The target is a DUF7674 domain-containing protein from Flavobacterium.

Target sequence: MKTKIYEAIQQWIPDSKNWFDFPSTNDETINQYALLKSVARFCNEKMDSTDEEEAESAKEVIRVINMLYESGNQYTRNAIENEFFTELSTQENPASLKKHLSLLSKESKQGYLKTLLEN

Starting minibinder sequence: QSPKEILEMYLIKLEVLLEKSEEKDGGFSEAIQEALIKGLNEAIENPSEEKVEEWREVLKNILAML

The two are predicted to dock like this:
């Protein structure tokens, strides 16, 4: 799954091509970790936007993350936990936590809580 | 983040954890759930770093049972 996270995001969200910087180093693992961090920053920046299209874009990203977390192997789940969940959590307050938990699937919710409590 | 804000977020997390526990195996008794929620609300009203650590461990223990 090392090279497939950015392909999945682009496949499920065709408009996302220009939303993120897609890293192009020779190390695909570093590229995917950097991508997941960038994607989480996008969600943190857009979730509270007054522009409904921007807020919806962040929600669509979280839906793709849910699918990857639920269907992925342990390598994929670890990457999401280590990079996406960790970065998403850096600016949490009660309101943002409620919003994020409402958008995360059942299994992603448990993984996010694990990440939050182990930090 | 202040201890009070952290404990407020712990209450949100506790509610999710109790819901998941109930889905898995019938969860905690209603009396225990009420005691946990009441105890955490009391901690929110008198917050401290010690209570943050204590409640973090409580939440981790609940998560580990899932």
């Amino acid at each position: 799954m090392k090279t497939k996270i950015y392909e999945a995001i682009q496949q499920w969200i065709p408009d996302s091509k220009n939303w993120f910087d897609f890293p192009s180093t020779n190390d695909e693992t570093i590229n995917q970790y950097a991508l997941l961090k960038s994607v989480a920053r996008f969600c943190n920046e857009k979730m509270d936007s007054t522009d409904e299209e921007e807020a919806e874009s962040a929600k669509e990203v979280i839906r793709v993350i849910n699918m990857l977390y639920e269907s992925g192997n342990q390598y994929t789940r670890n990457a999401i936990e280590n990079e996406f969940f960790t970065e998403l959590s850096t600016q949490e307050n009660p309101a943002s936590l409620k919003k994020h938990l409402s958008l995360l699937s059942k299994e992603s919710k448990q993984g996010y809580l694990k990440t939050l409590l182990e930090n | 983040q202040s201890p009070k804000e952290i404990l407020e977020m712990y209450l949100i997390k506790l509610e999710v954890l109790l819901e998941k526990s109930e889905e898995k195996d019938g969860g905690f008794s209603e009396a225990i759930q009420e005691a946990l929620i009441k105890g955490l609300n009391e901690a929110i009203e008198n917050p401290s770093e010690e209570k943050v650590e204590e409640w973090r461990e409580v939440l981790k223990n609940i998560l580990a049972m899932l």

All structures and outcomes here are computed predictions, and none has been checked by experiment.

## M9->F, E23->Y and L66->T

Binder M9 rests against target E92, N93, P94 and L97, binder E23 forms a salt bridge with target K106, and the binder's terminal L66 grazes target Q110. Should the variant with M9->F, E23->Y and L66->T be considered a downgrade from the starting baseline?

Yes, it is a predicted downgrade, with no reliable placement on the target. Losing the salt bridge or stiffening position 9 could each be responsible.

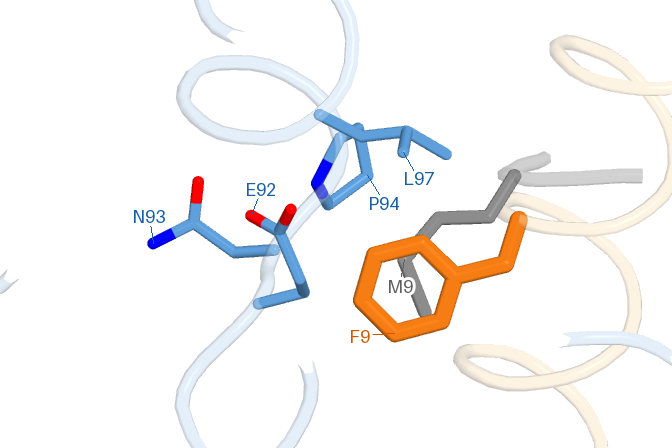
M9->F beside target E92, N93, P94 and L97, with the old side chain gray, the new one orange and target residues blue. Dashes in these pictures mark polar contacts in a single prediction; the text counts only contacts that most of the models share.

## V16->F

V16, on the binder's first helix, touches target K109 and L113. Would the V16->F variant be expected to bind less well than the baseline?

Yes, it is predicted to bind less well, and its bound position becomes uncertain. Phenylalanine may offer bulk without any polar group to suit the neighboring target lysine.

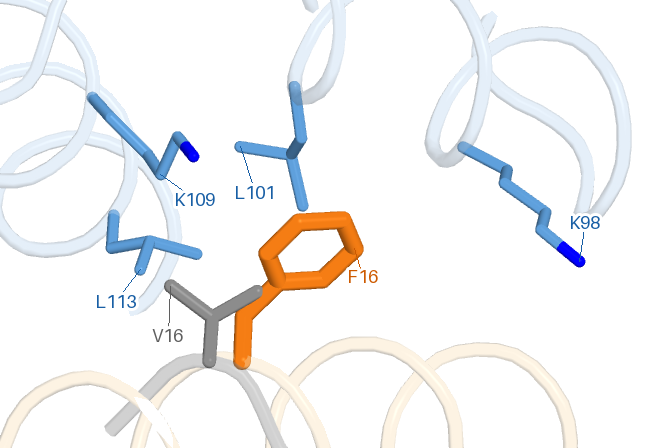
V16->F with target K98, L101, K109 and L113.

## I12->D, K20->E and E23->S

Along the first helix, binder I12 lies against target P94, L97 and K98, binder K20 hydrogen-bonds to target Q110, and binder E23 pairs with target K106. True or false: the variant with I12->D, K20->E and E23->S would outperform the baseline?

False, it is predicted to underperform, and no clear arrangement emerges. Placing a charge against proline and leucine is plausibly costly, though the other edits also disturb polar contacts.

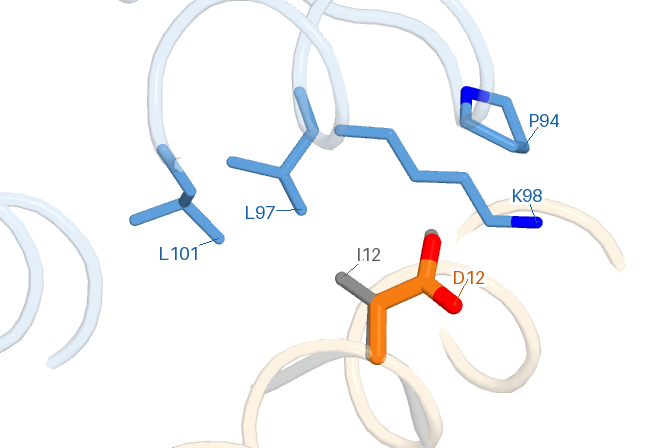
I12->D, overlaid on the baseline's pose, with target P94, L97, K98 and L101.

## E8->D, V16->Y and K20->Q

On the same helix, binder E8 brushes target P94, binder V16 meets target K109 and L113, and binder K20 hydrogen-bonds to target Q110. Could E8->D, V16->Y and K20->Q boost predicted affinity?

No, computed binding stays about level, so the baseline stands. Binder D8 still brushes target P94, binder Y16 meets target L101 and K109, and binder Q20 touches target K109 and Q110 without the hydrogen bond. Binder E5 loses contact with target P94. Gains and losses may cancel.

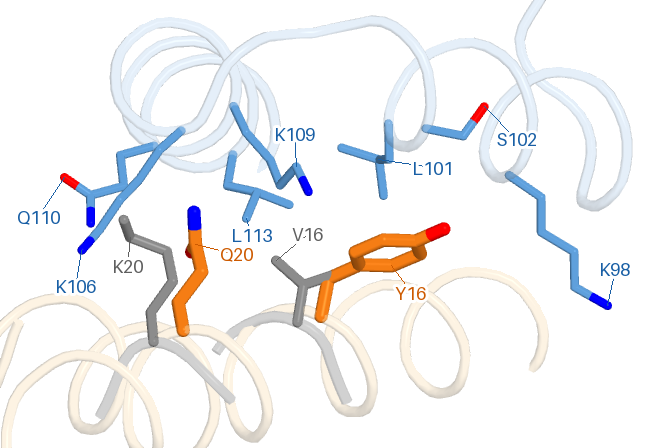
V16->Y and K20->Q with target residues including L101, K109, Q110 and L113.

## M9->Y

M9 reaches from the binder's first helix to target loop residues E92 and N93 and helical P94 and L97. Is the M9->Y variant predicted to bind worse?

Yes, modelled binding is worse, with no dependable pose. A rigid ring probably cannot follow this junction of loop and helix as flexible methionine does.

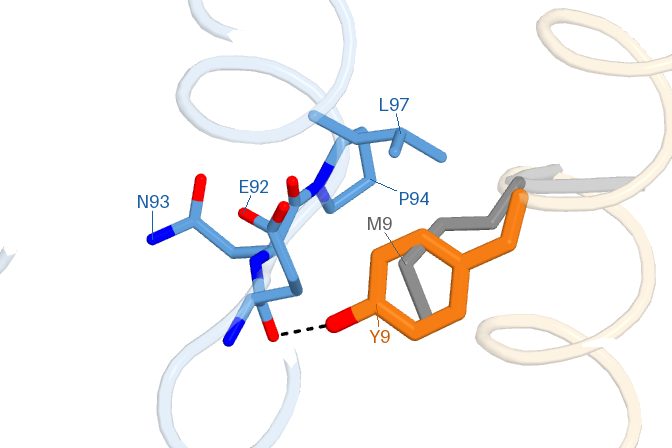
M9->Y with target E92, N93, P94 and L97.

## M9->V, I12->P and K60->R

Binder M9 and I12 share target P94 and L97, while K60, on the binder's third helix, just reaches target L117. Would M9->V, I12->P and K60->R hurt the binder's modelled hold on the target?

Yes, they are predicted to hurt, and the variant cannot be placed with confidence. Proline tends to disrupt helices and valine has less reach than methionine, but no edit is isolated here.

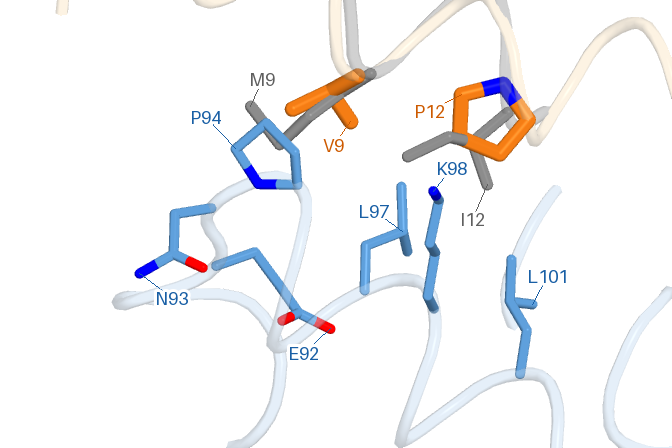
I12->P and M9->V, overlaid on the baseline's pose, with target E92, N93, P94, L97, K98 and L101.

## Q1->N, M9->K and E54->M

The binder's terminal Q1 hydrogen-bonds to the backbone of target E92, binder M9 covers the patch around target P94, and binder E54, on the third helix, has no lasting target contact. Does the variant with Q1->N, M9->K and E54->M count as a downgrade?

Yes, a computed downgrade, with its docking unresolved. One possible cause is lysine's charge arriving beside nonpolar target P94 and L97.

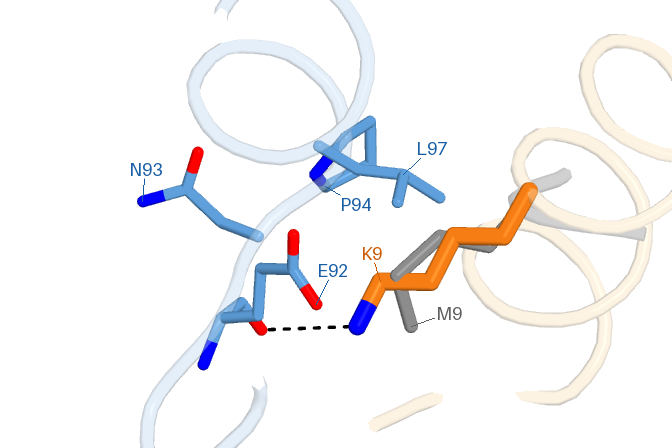
M9->K with target E92, N93, P94 and L97.

## K20->W

Binder K20, late in the first helix, leans on target Q110 and hydrogen-bonds to it. Would the K20->W variant be expected to bind less well than the baseline?

No, it is predicted to bind far better and becomes the baseline. Binder W20 lies against target Q110 without the hydrogen bond, and binder K60 and L63 now press against target L117. The broad ring may cover the glutamine better and help seat the third helix.

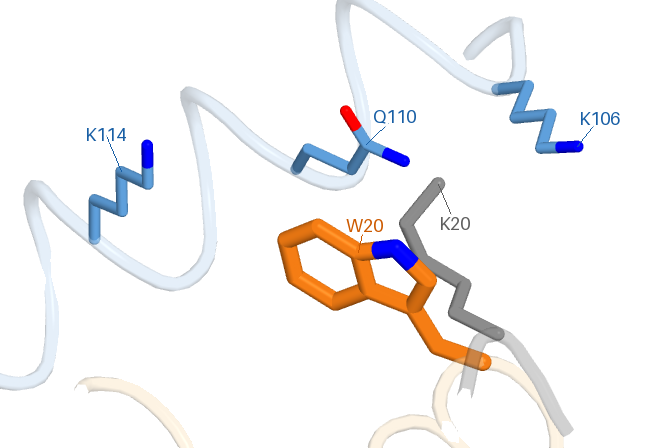
K20->W with target K106, Q110 and K114.

## E19->K

Binder E19, next to that tryptophan, makes no consistent target contact. True or false: the E19->K variant would outperform the baseline?

False, it is predicted to underperform. The lysine finds no steady partner either, so contacts do not explain the result. Longer-range repulsion from this lysine-rich target face is one possibility.

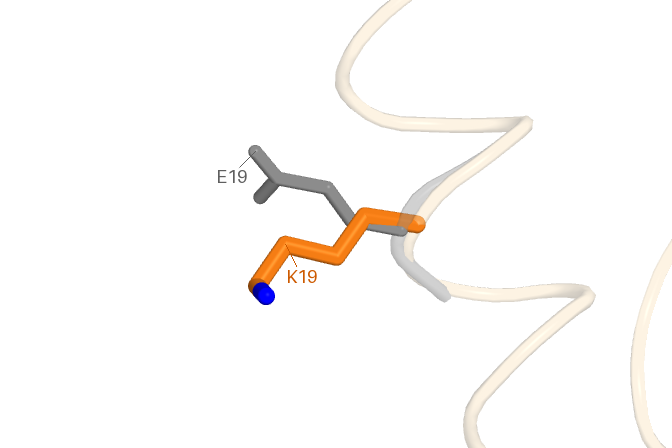
E19->K, with no target residue near enough to be drawn.

## Q1->Y, K13->H and K60->V

Binder Q1 hydrogen-bonds to target E92, binder K13 extends from the first helix to target L97 and L113, and binder K60 rests on target L117. Could Q1->Y, K13->H and K60->V strengthen predicted binding?

No, computed binding falls sharply, leaving no trustworthy pose. Histidine and valine may fail to replace the long hydrocarbon stems that the lysines lay against target leucines, though the blame cannot be divided among the edits.

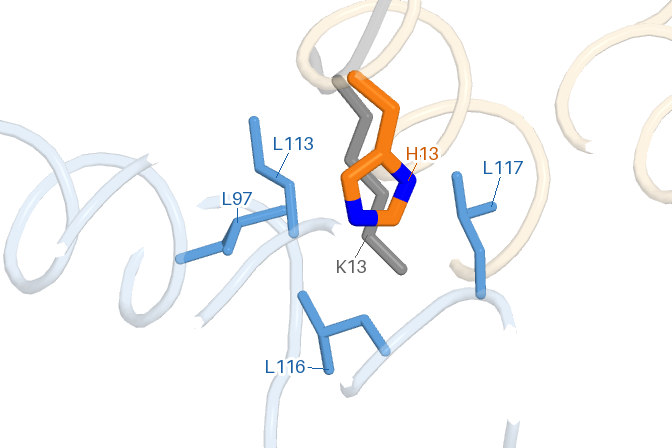
K13->H with target L97, L113, L116 and L117.

## M9->H

Binder M9 still nestles among target E92, N93, P94 and L97. Is the M9->H variant expected to bind worse?

Yes, it is predicted to bind far worse, without a settled position on the target. Histidine is more polar and less pliable than methionine, which suggests that this site favors a flexible, nonpolar chain.

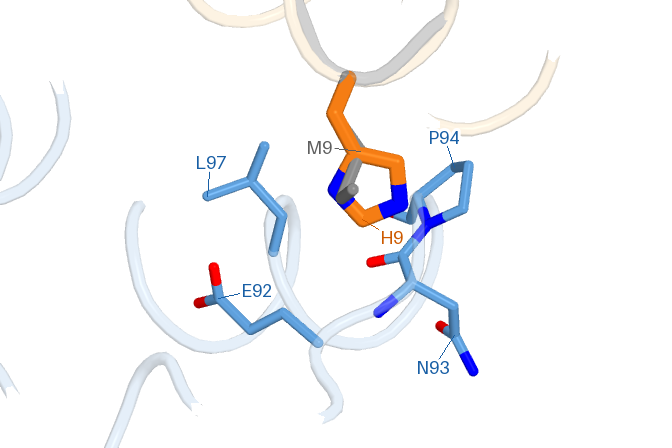
M9->H, overlaid on the baseline's pose, with target E92, N93, P94 and L97.

## V16->T

Binder V16 sits against target K109 and L113. Would V16->T weaken the binder's modelled grip?

Yes, it is predicted to hurt. Threonine keeps the same partners, so the contacts alone give no reason. Its hydroxyl may sacrifice nonpolar surface while sitting on too short a side chain to reach the lysine's charged tip.

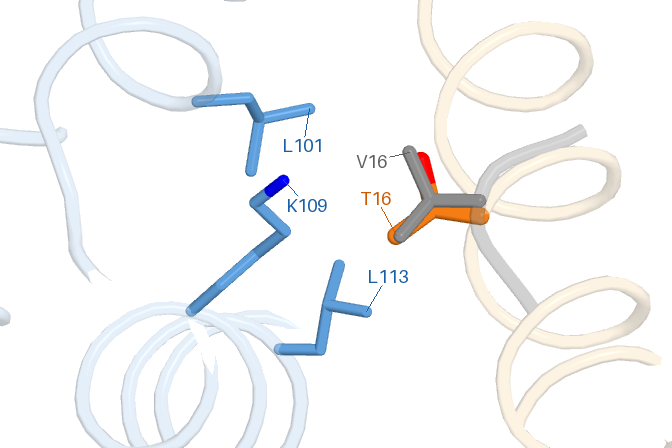
V16->T with target L101, K109 and L113.

## L59->F

L59, on the binder's third helix, meets target L117. Should the L59->F variant be considered a step down from the baseline?

Yes, it is a predicted step down. The phenylalanine still touches target L117, but binder K60 no longer does. The larger ring may upset how the helix fits around that leucine.

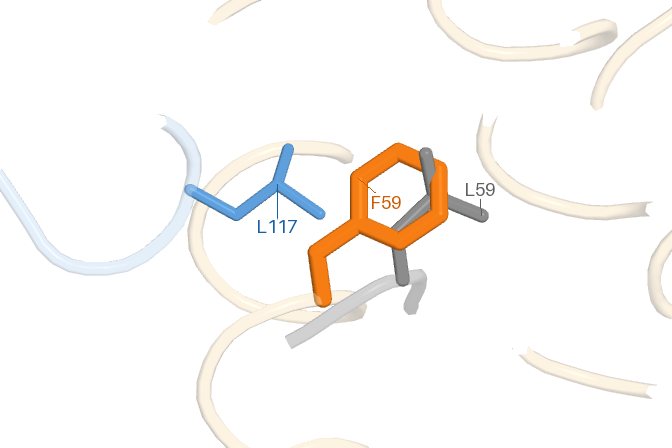
L59->F with target L117.

## Q1->H

Q1, in the binder's opening loop, hydrogen-bonds to the backbone of target E92. Would the Q1->H variant be predicted to bind less well?

Yes, computed binding is weaker. Histidine keeps the backbone hydrogen bond, so the contacts leave this loss unexplained.

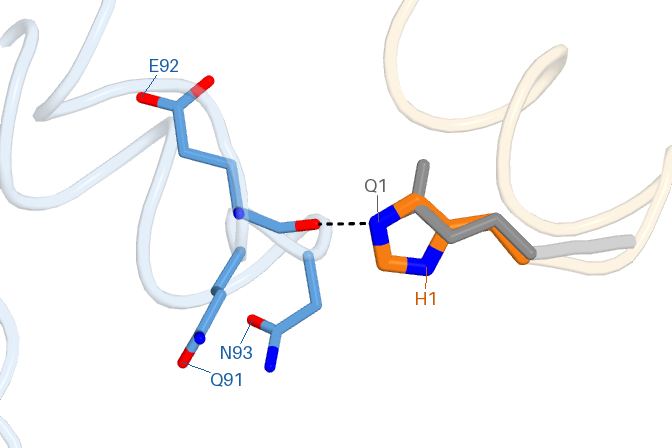
Q1->H with target Q91, E92 and N93.

## E5->Y

Binder E5, early in the first helix, lies against target P94. True or false: the E5->Y variant would outperform the baseline?

False, it is predicted to underperform by a wide margin, and no convincing complex is found. Aromatic rings often stack well on proline, but there may be too little room for one here.

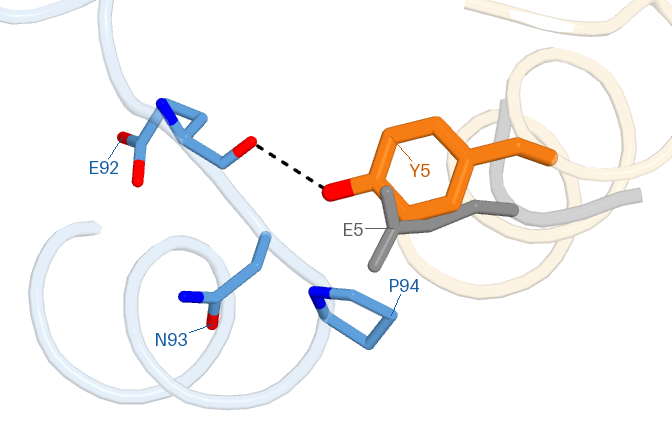
E5->Y with target E92, N93 and P94.

## V16->E

Binder V16 offers only nonpolar surface to target K109 and L113. Could V16->E raise predicted affinity?

Yes, modelled binding improves, and this variant becomes the baseline. Binder E16 keeps those contacts and adds a salt bridge to target K109, although binder L17 loses touch with target L113. Glutamate's carbon stem probably preserves the packing while its charge engages the lysine, which phenylalanine, tyrosine and threonine cannot do through a salt bridge.

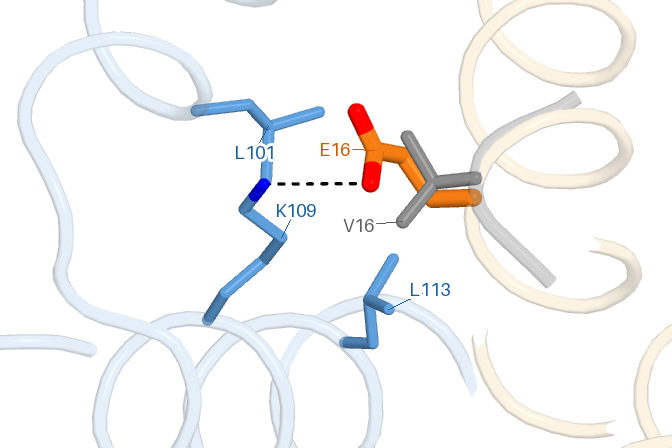
V16->E with target L101, K109 and L113.

## E5->V, N41->K and A64->S

Binder E5 touches target P94, while N41 and A64, on the binder's second and third helices, have no persistent target contacts. Is the variant with E5->V, N41->K and A64->S expected to bind worse?

No, it is predicted to bind better, and all three edits are kept. Binder V5 rests on target P94, while binder K41 and S64 gain no steady partners. A compact, nonpolar valine may suit proline better than charged glutamate or bulky tyrosine, but the gain belongs to the edits as a group.

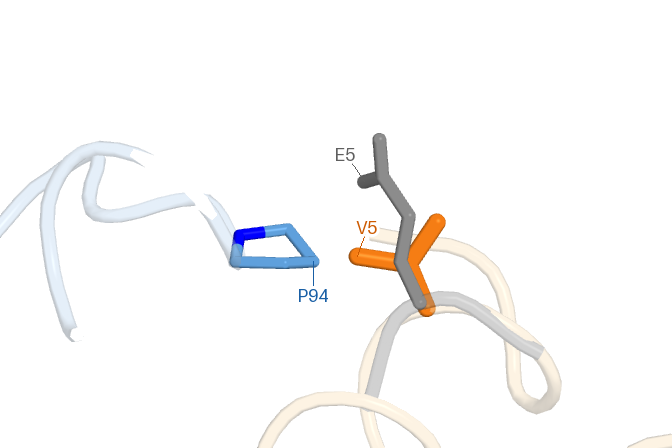
E5->V with target P94.

## What the predictions favor

The best design carries E5->V, V16->E, K20->W, N41->K and A64->S. It has a confidently modelled interface and is predicted to bind far better than the starting design.

Final sequence: QSPKVILEMYLIKLEELLEWSEEKDGGFSEAIQEALIKGLKEAIENPSEEKVEEWREVLKNILSML

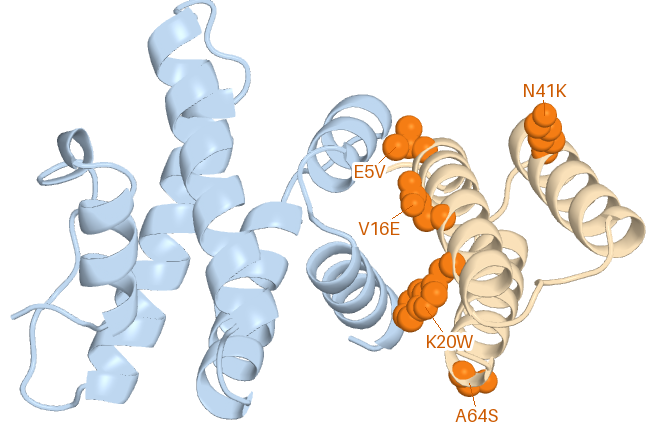
The final complex, with the target pale blue, the binder pale orange and side chains that differ from the start as orange spheres.

The predictions favor a first helix that presents well-fitted nonpolar side chains around target P94 and L97. Flexible binder M9 and branched I12 cover this patch, with compact V5 beside the proline. Every variant replacing binder M9 fares worse, including the lone edits to tyrosine and histidine. The evidence for binder I12 and V5 is less direct, because it comes from combined edits.

Farther along that helix, they favor acidic side chains facing the target's lysines, with binder E16 paired to target K109 and binder E23 to target K106. Between them, the broad aromatic ring of binder W20 covers target Q110 and brings the largest predicted gain, despite giving up a hydrogen bond. Long binder K13 spans target L97, L113 and L116.

On the third helix, binder L59, K60 and L63 gather aliphatic surface around target L117, and binder L63 also reaches target K114 and E118. Polar binder Q1 and R56 hydrogen-bond to the backbones of target E92 and L117, respectively.

The predictions argue against rings at binder positions 5, 9 and 59, histidine at 1, phenylalanine or threonine at 16, and lysine at 19. Aspartate or proline at binder position 12 and shorter side chains at 13 and 60 also look unfavorable, though each is tried only alongside other edits.